# Reading a minibinder interface on a DUF1569 protein

An arginine stands near the end of a helix rich in leucine and isoleucine, just before a loop. This is the site on our target, a DUF1569 domain-containing protein from Planctomycetota.

Target sequence: MAAQSKQKSNQQKPRQRELKFESIDEIATEVERLAAIPVETAGEFSYGQILEHLSRVLDVVAGQMPGPTVGLPMRMLARLIRPILLRKMSPGFKLPAGAQAILWPETEVDTQAGLSHFREAIDRFQNADTLPPHPFFGPMTRAKHEQLQCRHCELHLSLVHPAA

Starting minibinder, 76 residues in three helices: DYEEFVEELLALVFGMMADELETGEISLEELMAYILEGFEEQYEFYKNSGEDDEAEALKEMLPEFKKIAKRMLANQ

Predicted complex (target, then binder):
């Protein structure tokens, strides 16, 4: 008998796949591939919830959905770390509670519903004539907007694994 | 206080990039250069948009960042 009920609290990070996108089209291709196979997610969100989150972020960036109001200290912080985030986004940046409530679904999302929203959000983002200032990062060129979305999608889609 | 803000910024950045620093995928010097790029970009943004108070805050904060970065680089 394990007289030692060793506590399982540890520092284990969610398992992330290596994933690098060079374009928005590559994101869409990977999203469709994952939707066509059984998947598991590392961390607390399902694939449907992840898709809904990515879709809401894309809609905000494309000006199709009101974004969160972000206070000056957080905007300064975000913009100071933007060059790092353009290279790689890693877990650890916590959204304020108000932004969390807007950008993440509160309930489960079916994968097909999330995928449908993602397809529309990508289309609207790619077809937007101009992109408004990012709520956190401020004004950016379209190229930087796209690069940031690549990093953001890597962060979340790397947690989605084909099921064995 | 700008020193406290810079320390919080660095704690966040080091937490985000801990694995990459450990494996050598990014050096401490490279990481500090990225933060400096962020200072330069944000300063230009606020200056060009007429946000003078914010630009001045960044200008005053930058020497504090450079002091801390130099100390860290000397200690690695």
């Amino acid at each position: 008998m394990a007289a030692q009920s060793k506590q399982k609290s540890n520092q284990q990070k969610p398992r992330q796949r290596e994933l690098k996108f060079e374009s928005i089209d590559e994101i869409a291709t990977e999203v469709e591939r994952l939707a066509a196979i059984p998947v598991e997610t590392a961390g607390e969100f399902s694939y449907g919830q992840i898709l809904e989150h990515l879709s809401r972020v894309l809609d905000v960036v494309a000006g199709q959905m009101p974004g969160p109001t972000v206070g000056l200290p957080m905007r300064m912080l975000a913009r100071l770390i933007r060059p790092i985030l353009l290279r790689k986004m890693s877990p650890g940046f916590k959204l304020p509670a108000g932004a969390q409530a807007i950008l993440w679904p509160e309930t489960e999302v079916d994968t097909q519903a999330g995928l449908s929203h993602f397809r529309e959000a990508i289309d609207r983002f790619q077809n937007a004539d101009t992109l408004p200032p990012h709520p956190f990062f401020g004004p950016m060129t379209r190229a930087k907007h796209e690069q940031l979305q690549c990093r953001h999608c890597e962060l979340h889609l790397s947690l989605v694994h084909p099921a064995a | 206080d700008y020193e406290e803000f810079v320390e919080e910024l660095l704690a966040l950045v080091f937490g985000m990039m801990a694995d990459e620093l450990e494996t050598g995928e990014i050096s401490l010097e490279e990481l500090m250069a990225y933060i400096l790029e962020g200072f330069e970009e944000q300063y230009e943004f606020y200056k060009n948009s007429g946000e003078d108070d914010e630009a001045e805050a960044l200008k005053e904060m930058l020497p504090e960042f450079k002091k801390i970065a130099k100390r860290m680089l000397a200690n690695q």

All structures and outcomes here come from prediction and may not match real binding. Each mutant is built from and compared with the reference, the best design so far. Swaps are always in the binder, and target residues are marked as such.

## L12K/E37D/F45A/Y46N

Problem: How does the starting design take L12K/E37D/F45A/Y46N?

Solution: The predicted effect is strongly negative, and no reliable pose emerges. L12 lay against target L77 and F93, and F45 against target R79 and P139. Losing these greasy side chains may matter, though four swaps share the blame.

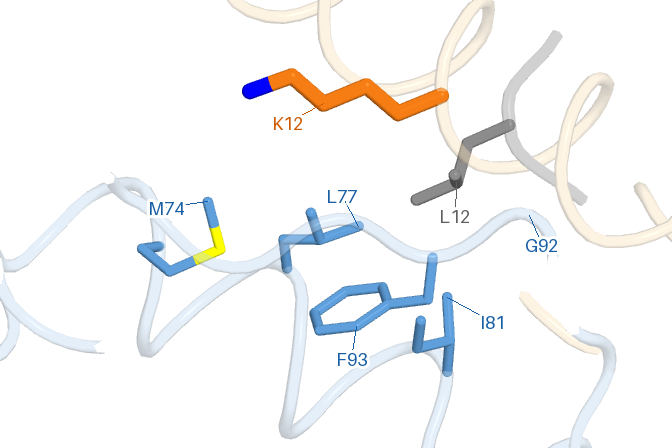
L12K near target L77 and F93, with the old side chain gray, the new one orange and target residues blue. In every panel, a dashed line is a polar contact in that particular model; only those that persist from model to model count as bonds in the text.

## M16Q/L31K/E41D/Q42A

Problem: What follows from M16Q/L31K/E41D/Q42A?

Solution: A large negative effect is predicted, with placement uncertain. M16 and L31 covered target I81 and I84, which probably suit polar replacements poorly. Alanine also cannot make Q42's hydrogen bond to the target M76 backbone.

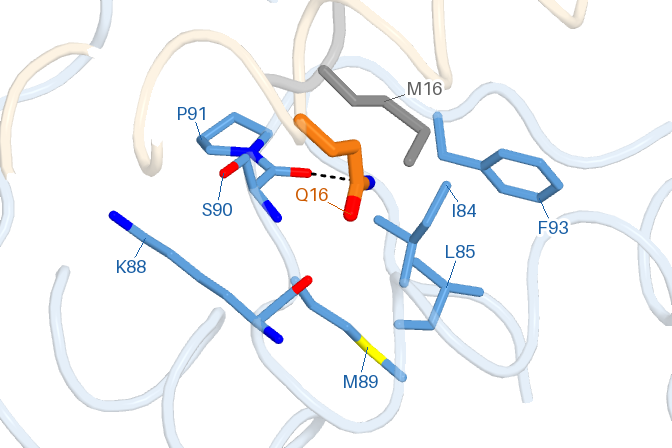
M16Q near target I84, S90 and F93.

## M17Y/Y34D

Problem: What if M17Y/Y34D adds one tyrosine and removes another?

Solution: The predicted effect is strongly positive, and this mutant becomes the reference. On helix 1, Y17 keeps methionine's contact with target I84, reaches target S90 and hydrogen-bonds to the target K88 backbone. On helix 2, D34 replaces tyrosine's hydrogen bond to target R87 with a salt bridge. Either or both could be responsible.

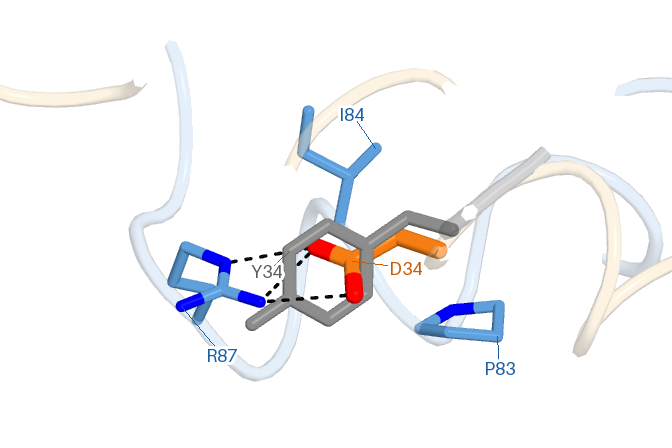
Y34D beside target P83, I84 and R87.

## M16L/L31E/E37M/F39N

Problem: How does M16L/L31E/E37M/F39N compare?

Solution: Its predicted effect is strongly negative, and the pose moves. E31 gains a salt bridge to target R87 but puts charge against target I84. N39 brings a polar group to target L80, and M37 leaves target P83. New polar bonds may not repay the lost hydrophobic cover.

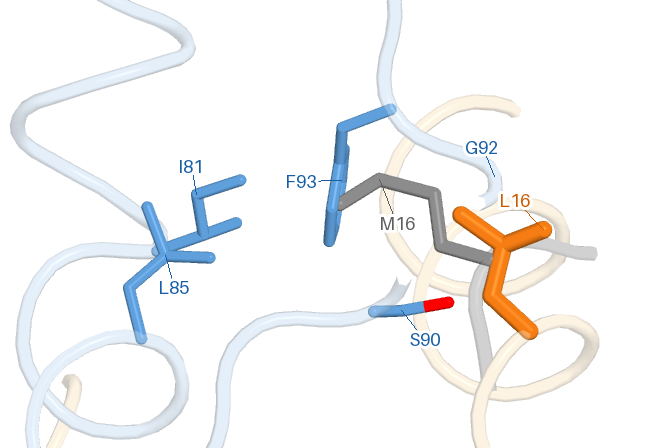
M16L near target I81, G92 and F93.

## V6A/M16L/F39L/M72K

Problem: What does V6A/M16L/F39L/M72K do?

Solution: The prediction is sharply negative. L16 loses methionine's contact with target I81, while L39 still meets target L80. Positions 6 and 72 make no lasting target contact, so any harm there might involve the binder's own fold.

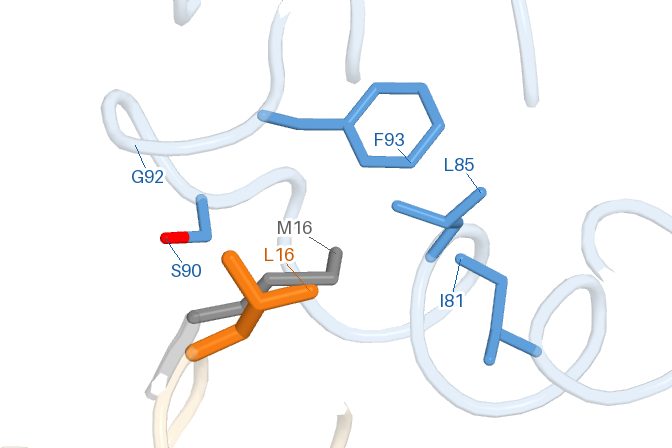
M16L near target I81, S90 and F93.

## E20A/E37L/F45Y/L58E

Problem: Where does E20A/E37L/F45Y/L58E lead?

Solution: To a strongly negative predicted effect, without a trustworthy pose. Alanine cannot keep E20's salt bridge to target K88, and E58 introduces charge where leucine grazed target L80. Neither swap is tested alone.

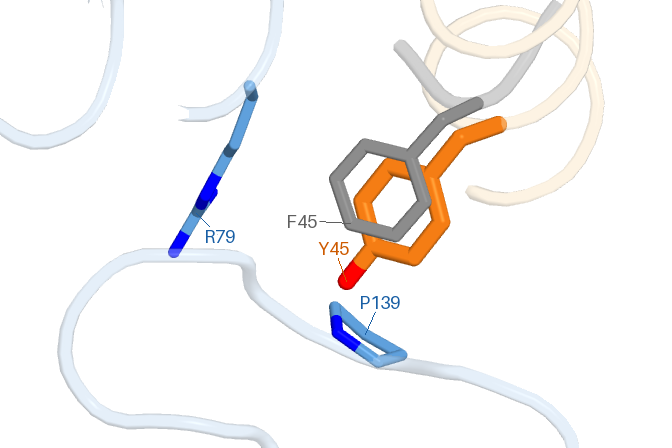
F45Y, overlaid on the reference pose, near target R79 and P139.

## E8G/Y17M

Problem: What happens when E8G/Y17M returns methionine to position 17?

Solution: The predicted effect is negative and large. M17 retains target I84 but loses target S90 and the bond to the target K88 backbone. Position 8 has no steady target contact, which points to tyrosine's importance, although glycine could also weaken helix 1.

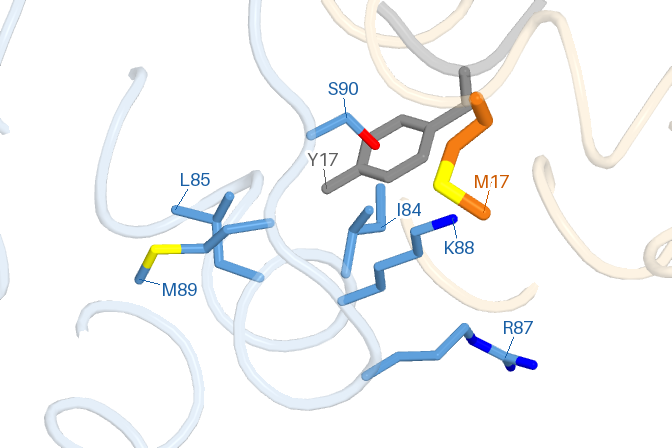
Y17M near target I84, K88 and S90.

## V6A/L12Y

Problem: How does V6A/L12Y fare?

Solution: A negative effect is predicted. Y12 rests on target L77 as leucine did, and position 6 remains off the interface. The contacts do not explain the decline.

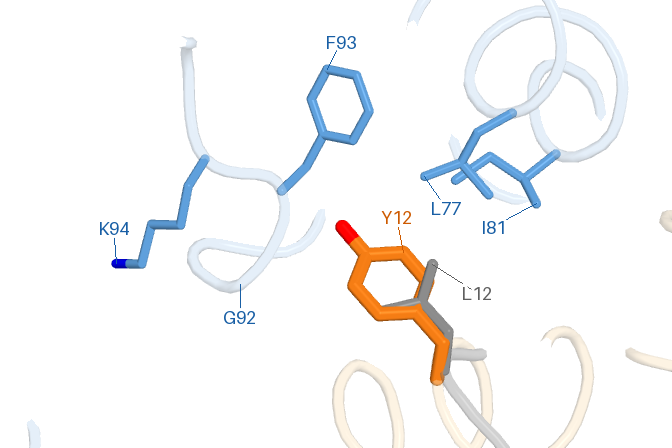
L12Y near target L77 and F93.

## Y17V/L31M/I35K/F39Y

Problem: What comes of Y17V/L31M/I35K/F39Y?

Solution: The predicted effect is strongly negative, leaving no dependable pose. Valine lacks tyrosine's reach and hydroxyl, and K35 puts charge where isoleucine brushed target L80. Both are plausible causes.

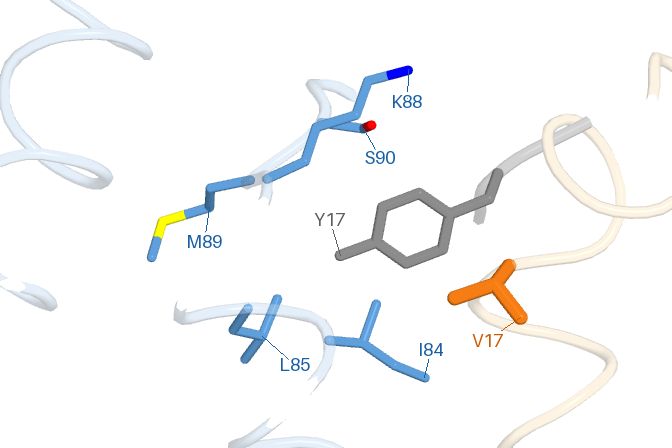
Y17V near target I84, K88 and S90.

## D34S/L58F

Problem: Does D34S/L58F help or hurt?

Solution: Its predicted effect is negative. S34 still touches target P83 and I84 but has no charge to pair with target R87. F58 makes fuller contact with target L80, apparently without compensating.

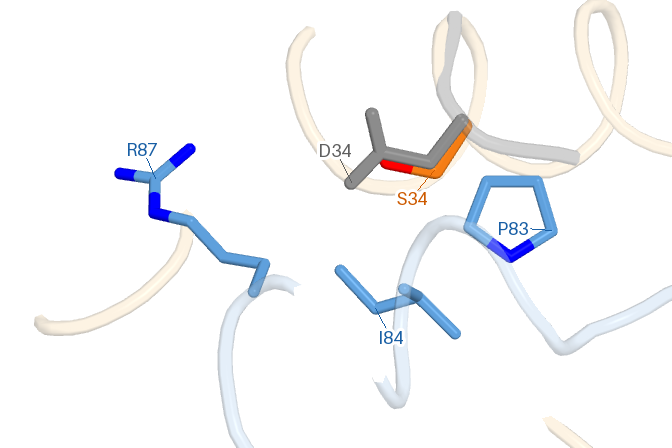
D34S beside target P83, I84 and R87.

## D1G/L31I/E37K/F39L

Problem: What is expected of D1G/L31I/E37K/F39L?

Solution: A negative effect. I31 and L39 preserve the contacts with target I84 and L80. K37 stays on target P83 but brings positive charge close to target K144, so repulsion may contribute.

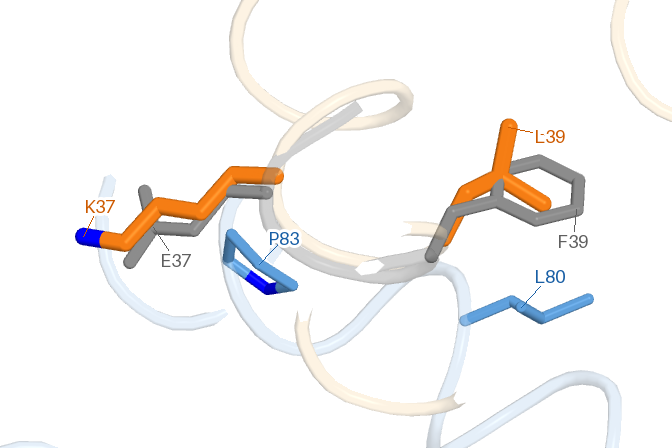
E37K and F39L near target L80 and P83.

## Y17W/E41D

Problem: How do a larger ring and a shorter acid, Y17W/E41D, perform?

Solution: The predicted effect is strongly negative. W17 keeps the backbone bond and adds target I81 and L85, while D41 still pairs with target R82. However, M16 loses target I81 and S90, and E20 loses its salt bridge to target K88. The larger ring may crowd its neighbours.

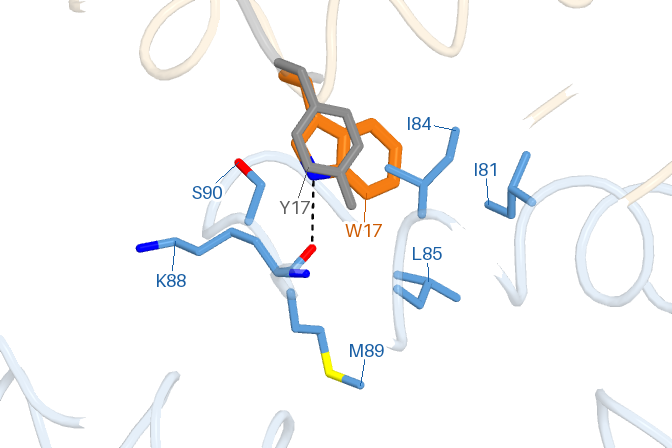
Y17W near target I81, I84, L85 and K88.

## E30S/E37M/G38P/Q42Y

Problem: What does E30S/E37M/G38P/Q42Y bring?

Solution: A heavily negative predicted effect, with no convincing placement. Serine cannot keep E30's salt bridge to target R87, and proline probably distorts helix 2 where it passes target L80 and P83.

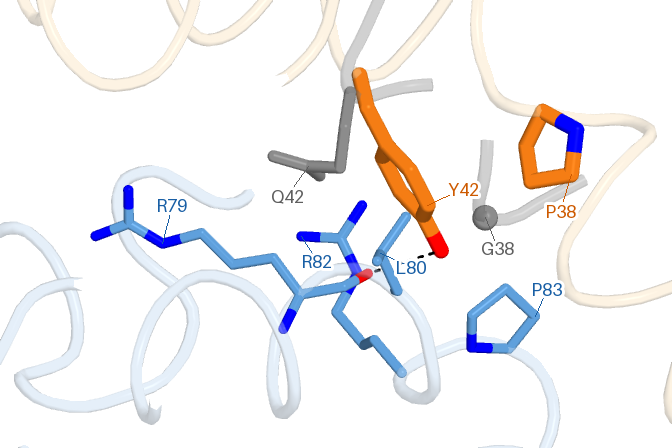
Q42Y and G38P near target R79, L80 and P83.

## Y17N/E30D

Problem: What if Y17N/E30D shortens two side chains?

Solution: The effect is predicted to be strongly negative. N17 only grazes target I84, and D30 loses target R87 despite keeping its charge. Reach seems to matter along with chemistry.

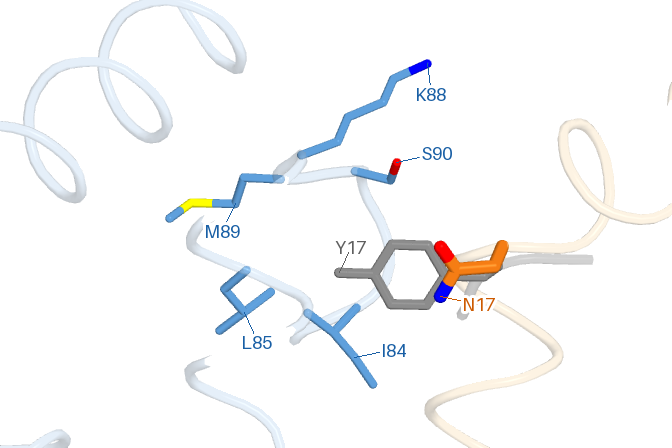
Y17N near target I84, K88 and S90.

## M16L/L31I/I35L/D53K

Problem: How does M16L/L31I/I35L/D53K turn out?

Solution: The predicted effect is positive, making this the new reference. L16 keeps target S90 and G92 but gives up target I81 and F93. L35 now meets target I81, perhaps filling in for methionine. I31 stays on target I84, and K53 is off the interface. M16L and L31I also appeared in poorer mutants, so their value may depend on their company.

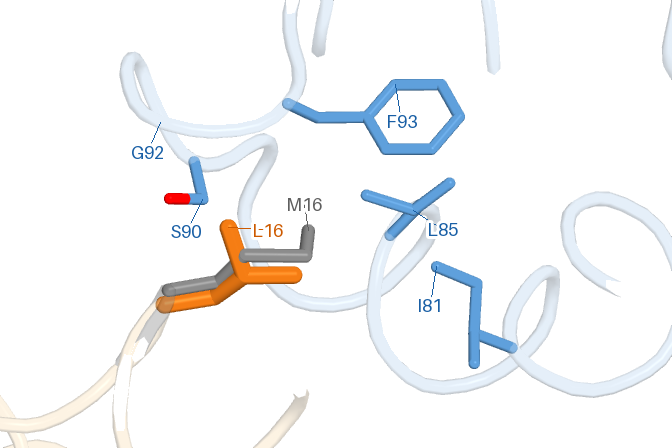
M16L near target I81, S90 and G92.

## E30Y/I31Y

Problem: What do the adjacent tyrosines of E30Y/I31Y do?

Solution: They have a large negative predicted effect. Y30 touches target R87 without the salt bridge, and Y31 remains on target I84. The pose shifts and D34 loses target I84, suggesting too much bulk.

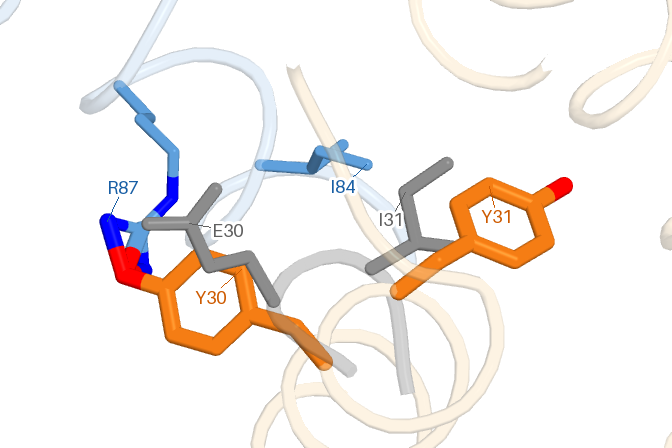
E30Y and I31Y beside target I84 and R87.

## D1G/V13A/E30Q/N75A

Problem: Where does D1G/V13A/E30Q/N75A land?

Solution: The predicted effect is negative. Q30 has glutamate's length and still touches target R87, but forms no salt bridge. That is a likely cause, since the other swapped positions have little or no target contact.

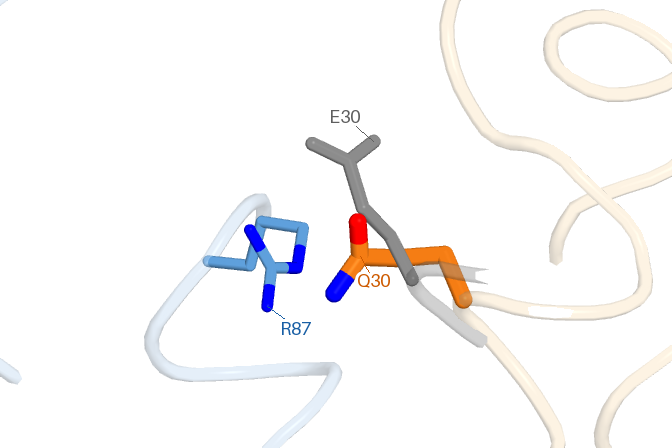
E30Q beside target R87.

## Y17R/E41D/Q42M/Y46F

Problem: What results from Y17R/E41D/Q42M/Y46F?

Solution: A strongly negative effect is predicted. R17 hydrogen-bonds to target I84, K88 and S90, and M42 and F46 both settle on target M76. Yet L16 loses its packing on target S90 and G92, and E25 its salt bridge to target K88. Arginine may disturb this loop, though E41D, shared with the tryptophan mutant, is also suspect.

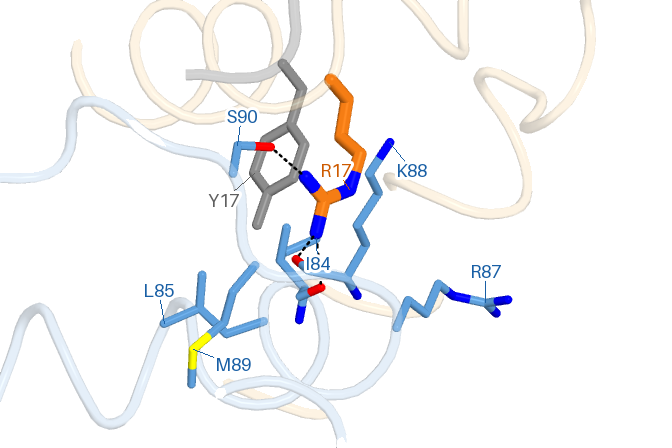
Y17R near target I84, K88 and S90.

## L10I/N75A

Problem: What difference does L10I/N75A make?

Solution: The predicted effect is essentially neutral, and the reference stays. Neither position contacts the target steadily, before or after.

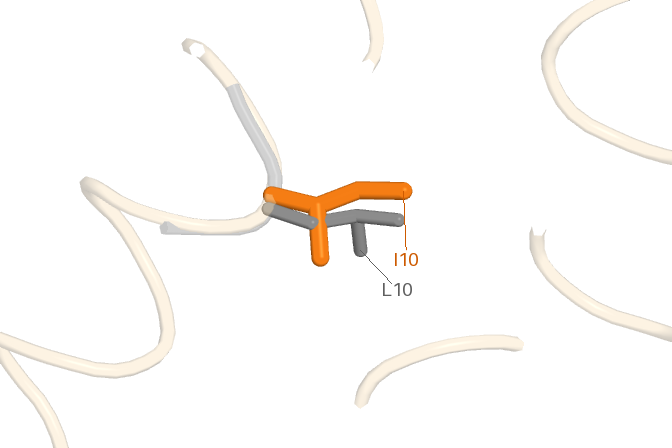
L10I, with no target residue close enough to draw.

## What this target wants

The best design carries M17Y/Y34D and M16L/L31I/I35L/D53K. It ranks far above the start, with a confidently predicted interface.

Final sequence: DYEEFVEELLALVFGLYADELETGEISLEEIMADLLEGFEEQYEFYKNSGEDKEAEALKEMLPEFKKIAKRMLANQ

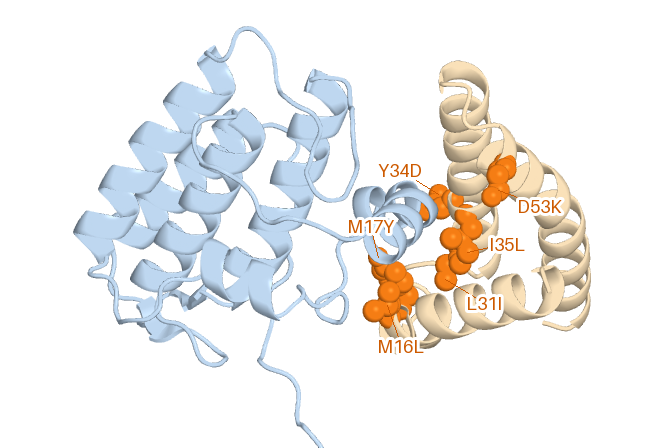
The final complex, with the target pale blue, the binder pale orange and changed side chains as orange spheres.

The predictions favor hydrophobic cover along the target helix: binder L12 on target L77, F5 and F39 on target L80, L35 on target I81, and I31 on target I84. At the following loop, they favor L16 against target S90 and G92, and tyrosine at 17, which combines packing with a backbone hydrogen bond. Every mutant replacing that tyrosine fares much worse.

Around this patch, they favor acids facing the target's positive charges: binder E30 and D34 at target R87, E20 and E25 at target K88, E41 at target R82, and D19 at target K13.

They disfavor charge in the hydrophobic patch, neutralizing the partners of target R87, shortening E30, lysine at 37 and proline within helix 2. Because the swaps come in groups, these preferences remain inferences.